Client: An arginine on a helix of the target, a DUF1488 family protein from Cupriavidus, meets both chains of this antibody Fv. I'd like to understand that residue and the site around it.

The target sequence is: MTALVEWTREHTCRLFPMSAEYHRSDGNQVQVSWQAEPAGSPGRCRLSAALQFDQSVIDAVYLADAAELARIGARLASVVSRRLAEDDIACLAGTALVIPVGEGLLSH

The starting design is: VH: QVQLVQSGAEVKKPGASVKVSCKAFGYTFTDDHIHWVRQAPGQGLEWVGWIDPKDGDTKYAQKFQGRVTMTRDTSISTAYMELSRLRSDDTAVYYCARNDGNILGYALDVWGQGTMVTVSS VL: DIQMTQSPSSVSASVGDRVTIACRASQDIFNLLNWYQQRPGKAPQLLIYAANKLQSGVPSRFSGSGSGTDFTLTINSLQPEDFATYYCQQGLGDLYTFGGGTKLEIK

Predicted starting complex, target first:
Amino acid sequence: MTALVEWTREHTCRLFPMSAEYHRSDGNQVQVSWQAEPAGSPGRCRLSAALQFDQSVIDAVYLADAAELARIGARLASVVSRRLAEDDIACLAGTALVIPVGEGLLSH
Amino acid sequence: QVQLVQSGAEVKKPGASVKVSCKAFGYTFTDDHIHWVRQAPGQGLEWVGWIDPKDGDTKYAQKFQGRVTMTRDTSISTAYMELSRLRSDDTAVYYCARNDGNILGYALDVWGQGTMVTVSS
Amino acid sequence: DIQMTQSPSSVSASVGDRVTIACRASQDIFNLLNWYQQRPGKAPQLLIYAANKLQSGVPSRFSGSGSGTDFTLTINSLQPEDFATYYCQQGLGDLYTFGGGTKLEIK
């Protein structure tokens, strides 16, 4: 729907399960959620990650040309993949894995 | 329980075709991709391609382009792989495997038992 | 397109040993690397997905690590049932590829 959500999906969709759904929340977040059966837990649950963007990153996405969008998109993929490797997303307490996406994304 | 059951062993002559089936149990067949992977005797795993049972879309390894056709019949939850113009080096065990669309990594989480295809004159 | 190189091609070890198997991708595949175990005469089985996450039912002596291009499978206390061939597989591209395999033999 929004440019931020579409750009986020384009550059991260392969890092999340094929069934994952994307939506904008709280103005500065893109939430990604899917159904899962986590190890050690019976039954299915809804897992989620919340990509928390600094306003400067949001502004850059709306102002960038295609080449810059691709560059910072590749860096977003690296940030997200690292956090997914470091942390286990769990059903417990219904909390999302929060992934900070700060202005460091914009640097060369 | 999730299970993939394949058709039985085949013996073929060079130049013929073979069609292997893979019937899915215990999940909604159209939700997940089905992959085909082969293994020649004493050799490693070689990816052949995948099919999306929902719409029949496919992708094939370049090595098999023009010789492989993957299809499905959603009414019986069955995927098929047909390999044509068989050569002796197509002798292998052919596996089907499911990519669960709900797990990270695009991994193949359930495998069929394999179908031996022997190509000999 | 994406090449996967496994090393070593075979390894001999004793029960109780720590064994490490490496897998290298020809390009950045992030964490989209999966590990499979194949016992003789059997179909492969998923061990580890997304580089370091254990499939349900897999013993905790198995672990995976790495990201980008270099990945490692580790077995911390080798058991007799771990005698098998191990394969890595990349899931980034539309076109999947497997590593060449590592045969683990028990001394």

Consultant: Every structure and binding outcome here comes from computation, with no experimental measurement behind it. H: and L: mark the binder's heavy and light chains, target residues have no prefix, and numbering runs sequentially along each chain.

Your arginine is Arg14, which forms a salt bridge with L:Asp94 and lies against H:Tyr106. CDR-H3 follows the adjoining loop from Phe16 to Ser19, while CDR-L1 and CDR-L2 reach the stretch from Ala77 to Asp88.

Client: In CDR-H3, H:Gly101 hydrogen-bonds through its backbone to Met18 and Ser19. What does H:Gly101Ser do?

Consultant: It is expected to help, and this design becomes the baseline, the best so far, on which the next is built. Serine keeps the same bonds, so the contacts don't explain the gain. Being less flexible than glycine, it may steady the loop.

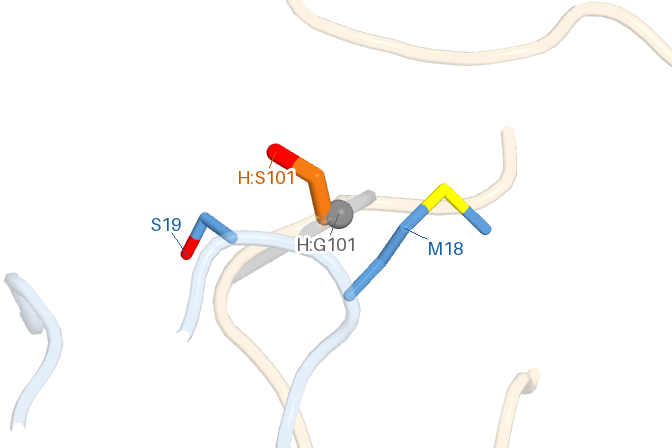
H:Gly101Ser beside Met18 and Ser19, with the old side chain gray, the new one orange and target residues blue. These views use one predicted model apiece and draw its polar contacts as dashes; a bond that most other predictions lack is treated as absent in the text.

Client: Its neighbor H:Asn102 hydrogen-bonds to Ser19 and rests against Gln35. How about H:Asn102Ser?

Consultant: Predicted affinity is about the same, so the baseline keeps asparagine. Serine gives up those contacts and makes a backbone hydrogen bond to Trp34, which may offset the loss.

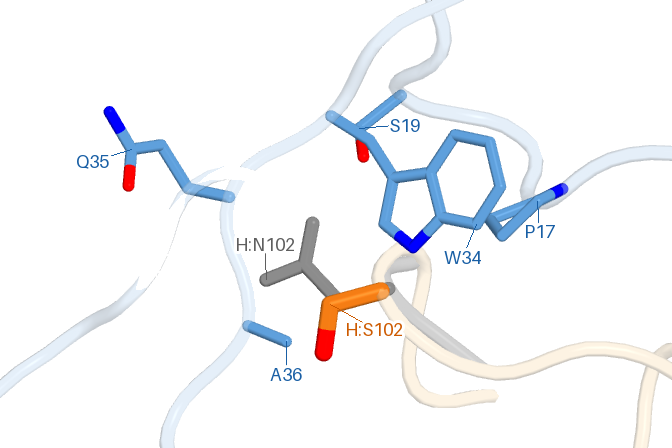
H:Asn102Ser with Pro17, Ser19, Trp34, Gln35 and Ala36.

Client: In CDR-L3, the backbone of L:Gly93 hydrogen-bonds to Arg14. What happens with L:Gly93Glu?

Consultant: That design is predicted to bind far more weakly and is set aside. It yields no reliable binding arrangement to inspect. An acid near arginine sounds attractive, but the long, charged side chain may not fit this turn of the loop.

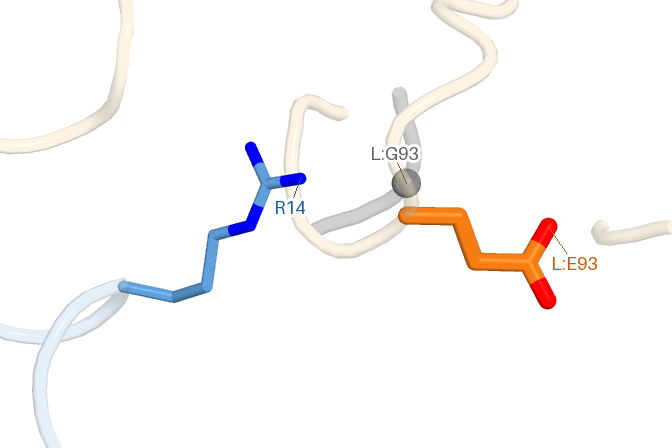
L:Gly93Glu with the target's Arg14.

Client: Suppose H:Asn102Thr replaces the asparagine that contacts Ser19 and Gln35.

Consultant: The substitution is expected to reduce affinity, so asparagine stays. Threonine only grazes Pro17, Trp34 and Gln35. The Ser19 bond is gone, but serine loses it without penalty, so threonine's branched shape may be part of the cost.

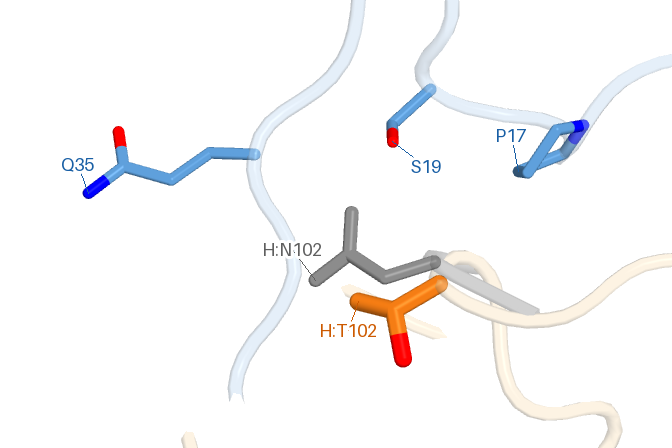
H:Asn102Thr with Pro17, Ser19 and Gln35.

Client: H:Asn99, earlier in CDR-H3, makes only glancing contact with Met18. What about H:Asn99Pro?

Consultant: It is expected to hurt badly and is dropped. The binder has no dependable placement on the target. Proline restricts the backbone and removes its amide hydrogen, so it may distort the loop that carries the neighboring contacts.

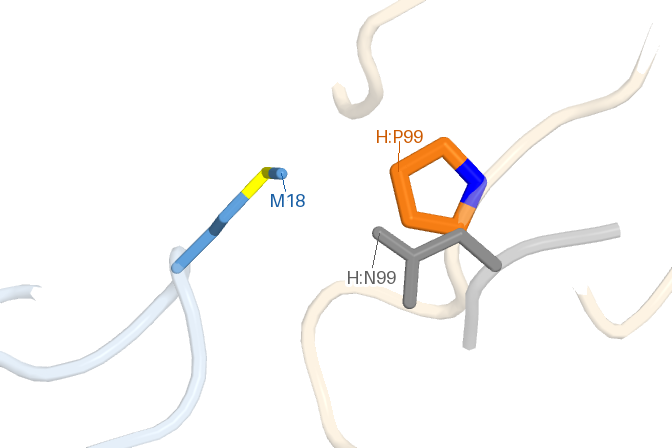
H:Asn99Pro with the target's Met18.

Client: L:Leu32 in CDR-L1 sits against Arg14 and Leu15 in the baseline. How does L:Leu32Tyr fare?

Consultant: It is far inferior by the score, and the baseline stands. The modelled complex is too uncertain to give contacts. My inference is that the aromatic ring needs more room than this spot offers.

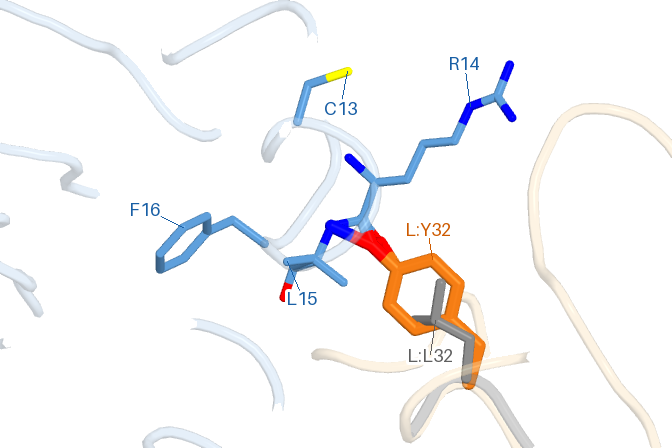
L:Leu32Tyr with Cys13, Arg14, Leu15 and Phe16.

Client: H:Ile103 in CDR-H3 just brushes Pro17. What comes of H:Ile103Met?

Consultant: This design is predicted to bind more tightly and becomes the baseline. Methionine also just brushes Pro17, and L:Leu32 loses its packing against Leu15, so the contacts offer no explanation. An unbranched side chain may simply suit the loop better.

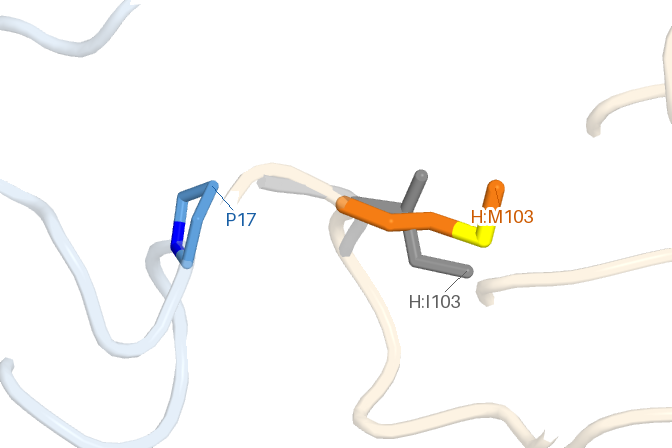
H:Ile103Met with the target's Pro17.

Client: Back at L:Gly93, with its backbone bond to Arg14, what does L:Gly93Ser give?

Consultant: It is expected to enhance affinity and is carried forward. The bond to Arg14 persists, and L:Leu32 regains its contact with Leu15. A small, neutral side chain may firm up the loop while fitting where glutamate apparently cannot.

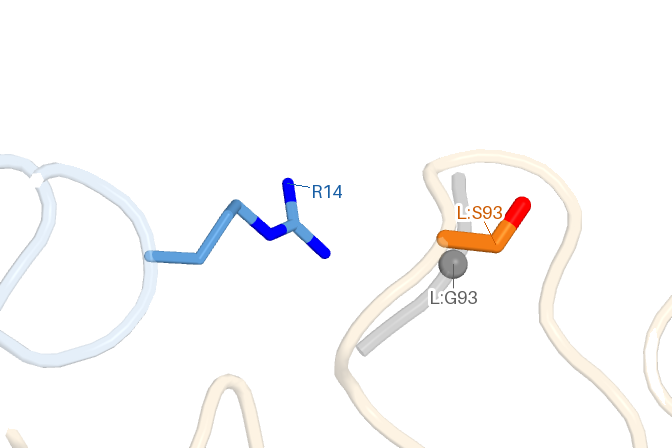
L:Gly93Ser with the target's Arg14.

Client: On this baseline, H:Asn102 still contacts Ser19 and Gln35. How does H:Asn102Ser compare here?

Consultant: It is about level by the score, and the baseline is unchanged. Serine now makes only faint contact with Pro17, Ser19, Trp34, Gln35 and Ala36. That suggests the asparagine's hydrogen bond contributes little net affinity.

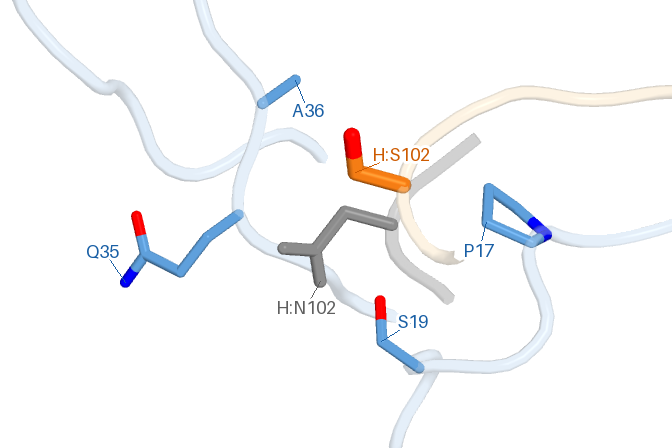
H:Asn102Ser with Pro17, Ser19, Gln35 and Ala36.

Client: H:Ser101 now packs against Met18, besides its backbone bonds to Met18 and Ser19. And H:Ser101Asp?

Consultant: Weaker binding is predicted, so serine remains. Aspartate keeps those contacts, and H:Tyr106 even gains a hydrogen bond to the Phe16 backbone. The contacts don't account for the decline, though partly burying a charge without a partner could.

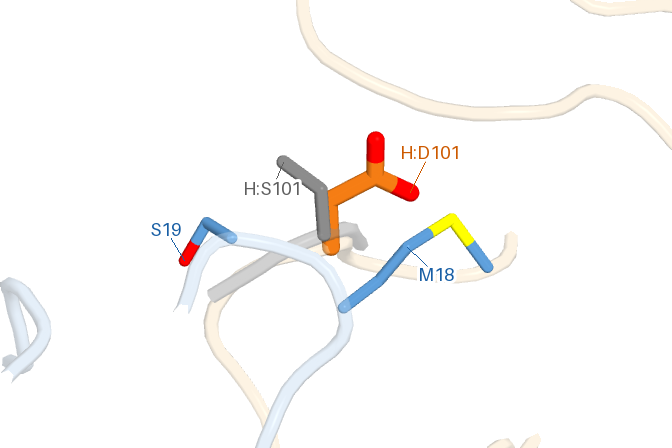
H:Ser101Asp with Met18 and Ser19.

Client: What if H:Asn102Trp puts an aromatic ring where asparagine meets Ser19 and Gln35?

Consultant: That is expected to reduce affinity sharply and is not kept. Tryptophan lies against Ser19, Trp34 and Gln35 but lacks asparagine's hydrogen bond. H:Ser101 exchanges a backbone bond to Ser19 for a side-chain one, and H:Tyr106 gains bonds to the Phe16 and Met18 backbones. Despite the added contacts, accommodating the ring probably strains the loop.

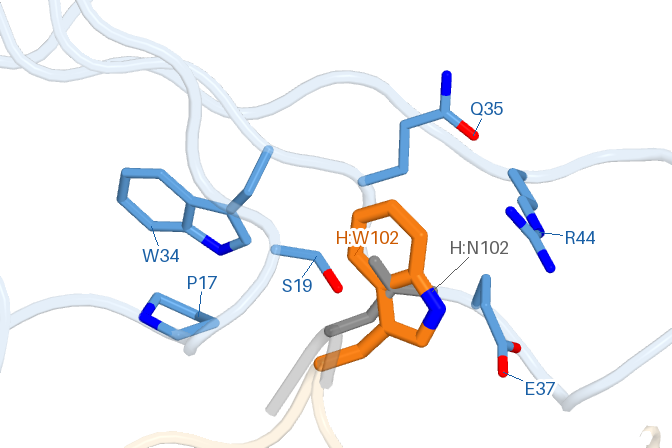
H:Asn102Trp with Pro17, Ser19, Trp34, Gln35, Glu37 and Arg44.

Client: L:Leu32 lies against Arg14 and Leu15. Where does L:Leu32Val land?

Consultant: It is superior by the score and joins the baseline. Valine scarcely reaches either residue, so added contact isn't the reason. Taken with the tyrosine result, this suggests that a smaller nonpolar side chain relieves crowding beside Arg14.

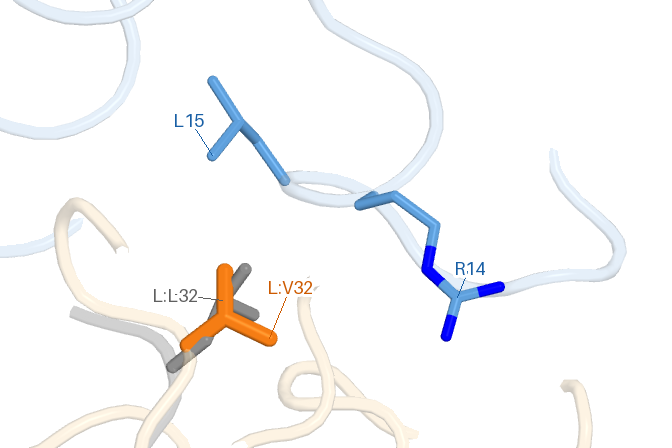
L:Leu32Val with Arg14 and Leu15.

Client: L:Asp94 in CDR-L3 forms the salt bridge with Arg14. What is the effect of L:Asp94Arg?

Consultant: It is expected to hurt, so aspartate stays. The new arginine hardly meets Arg14, and L:Leu92 loses the packing it has there in the baseline. H:Tyr106 gains bonds to the Phe16 and Met18 backbones, but these apparently cannot repay the lost charge pairing.

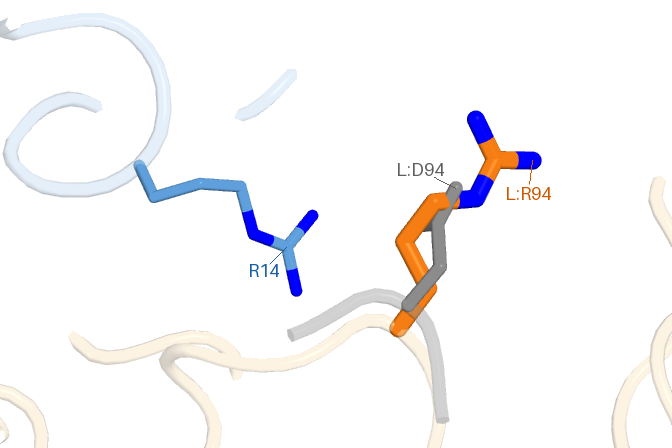
L:Asp94Arg with the target's Arg14.

Client: L:Val32 is in light contact with Arg14 and Leu15. How about L:Val32Glu?

Consultant: The design is predicted to bind much more weakly, and valine is retained. The binder shifts on the target, and glutamate finds no stable partner. L:Phe30 loses its packing against Ser78, as does L:Leu92 against Arg14. This spot seems to suit a compact nonpolar group, even with a positive charge nearby.

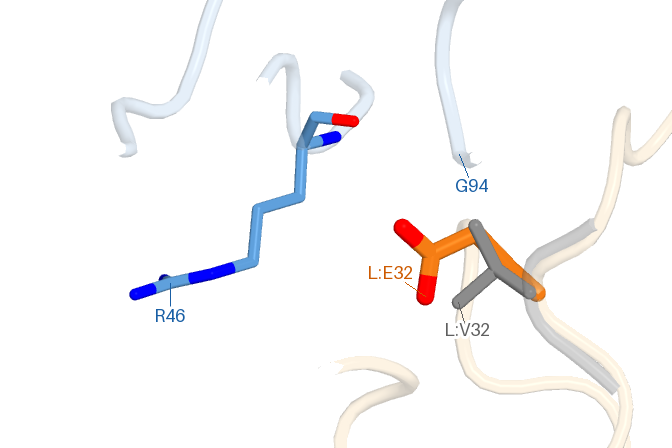
L:Val32Glu with the target's Arg46 and Gly94, the old binder superimposed on the new pose.

Client: L:Gly91 in CDR-L3 also hydrogen-bonds to Arg14 through its backbone. What does L:Gly91Arg do?

Consultant: By the score it is far inferior, and the baseline holds. The substitution places a positive charge close to Arg14. Repulsion probably contributes, and so may the bulk added where there was no side chain.

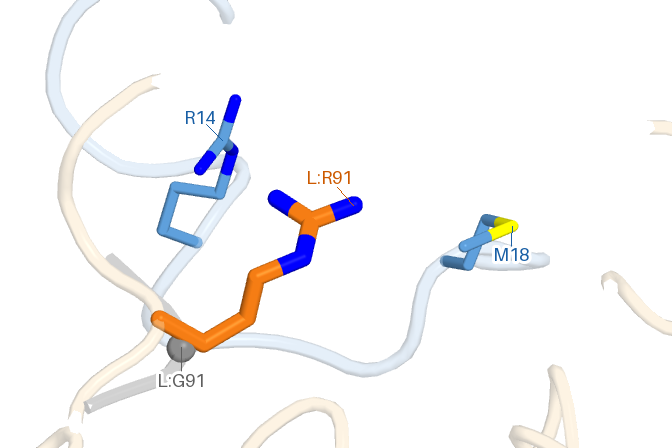
L:Gly91Arg with Arg14 and Met18.

Client: Take H:Ser101 again, against Met18 and backbone-bonded to Met18 and Ser19. What about H:Ser101Leu?

Consultant: Leucine is expected to reduce affinity and is not adopted. It preserves those contacts, while H:Tyr106 gains packing against Phe16 and bonds to the Phe16 and Met18 backbones. However, L:Leu92 no longer packs against Arg14. Since aspartate also falls short, side chains larger than serine may subtly disturb the fit.

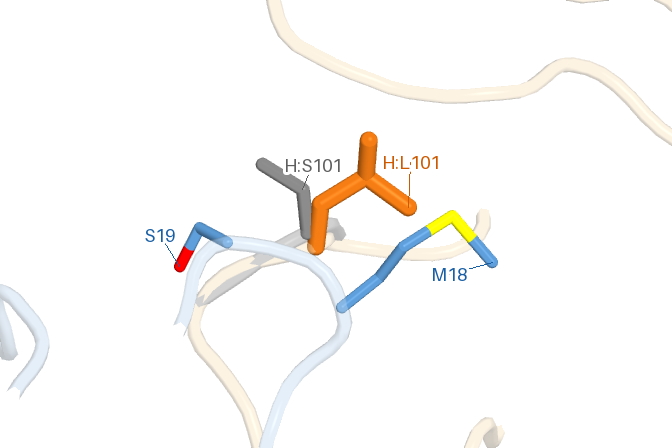
H:Ser101Leu with Met18 and Ser19.

Client: And L:Gly91Glu, at the glycine whose backbone binds Arg14?

Consultant: It is expected to hurt greatly, so glycine stays. Glutamate does lie against Arg14 and form a salt bridge, but L:Leu92 and L:Ser93 lose their backbone bonds to that arginine. With both charges faring so poorly here, the likely problem is that a long side chain disrupts the way the loop cradles Arg14.

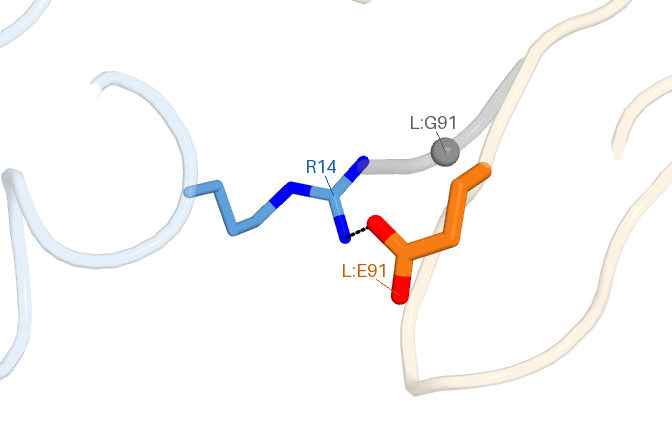
L:Gly91Glu with the target's Arg14.

Client: Which design is best overall?

Consultant: The one combining H:Gly101Ser, H:Ile103Met, L:Gly93Ser and L:Leu32Val. It is predicted to bind far more tightly than the start, and its interface is modelled with confidence.

Its sequence is: VH: QVQLVQSGAEVKKPGASVKVSCKAFGYTFTDDHIHWVRQAPGQGLEWVGWIDPKDGDTKYAQKFQGRVTMTRDTSISTAYMELSRLRSDDTAVYYCARNDSNMLGYALDVWGQGTMVTVSS VL: DIQMTQSPSSVSASVGDRVTIACRASQDIFNVLNWYQQRPGKAPQLLIYAANKLQSGVPSRFSGSGSGTDFTLTINSLQPEDFATYYCQQGLSDLYTFGGGTKLEIK

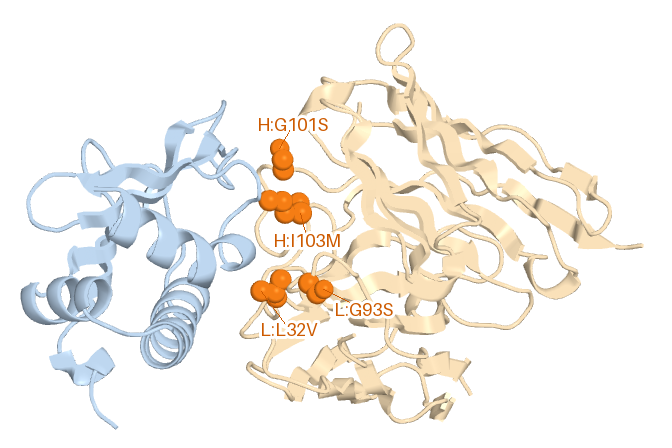
The whole final complex, with the target pale blue, the binder pale orange and side chains that differ from the start as orange spheres.

Client: So what does this target want from a binder?

Consultant: The predictions favor holding Arg14 with the backbone of L:Gly91, L:Leu92 and L:Ser93, plus a salt bridge from L:Asp94. That means glycine at L:91, a small neutral serine at L:93, an acid at L:94 and a compact nonpolar residue such as valine nearby at L:32.

Along the Phe16 to Ser19 loop, they favor serine at H:101 for backbone pairing, asparagine or serine at H:102, and methionine over isoleucine at H:103. H:His33, H:Leu104 and H:Tyr106 supply ring and nonpolar packing there. Farther along, L:Phe30 and L:Asn31 lean on the helix spanning Ala77 to Ser81, L:Asn52 and L:Lys53 bond to the target's backbone, and L:Lys53 pairs with Asp88. These supporting residues are never varied, so their value is inferred from contacts alone.

The predictions argue against proline at H:99, aspartate or leucine at H:101, threonine or tryptophan at H:102, tyrosine at L:32 and arginine facing Arg14. They also disfavor glutamate at L:32, L:91 and L:93: around this arginine, room and backbone geometry appear to matter more than an extra opposite charge.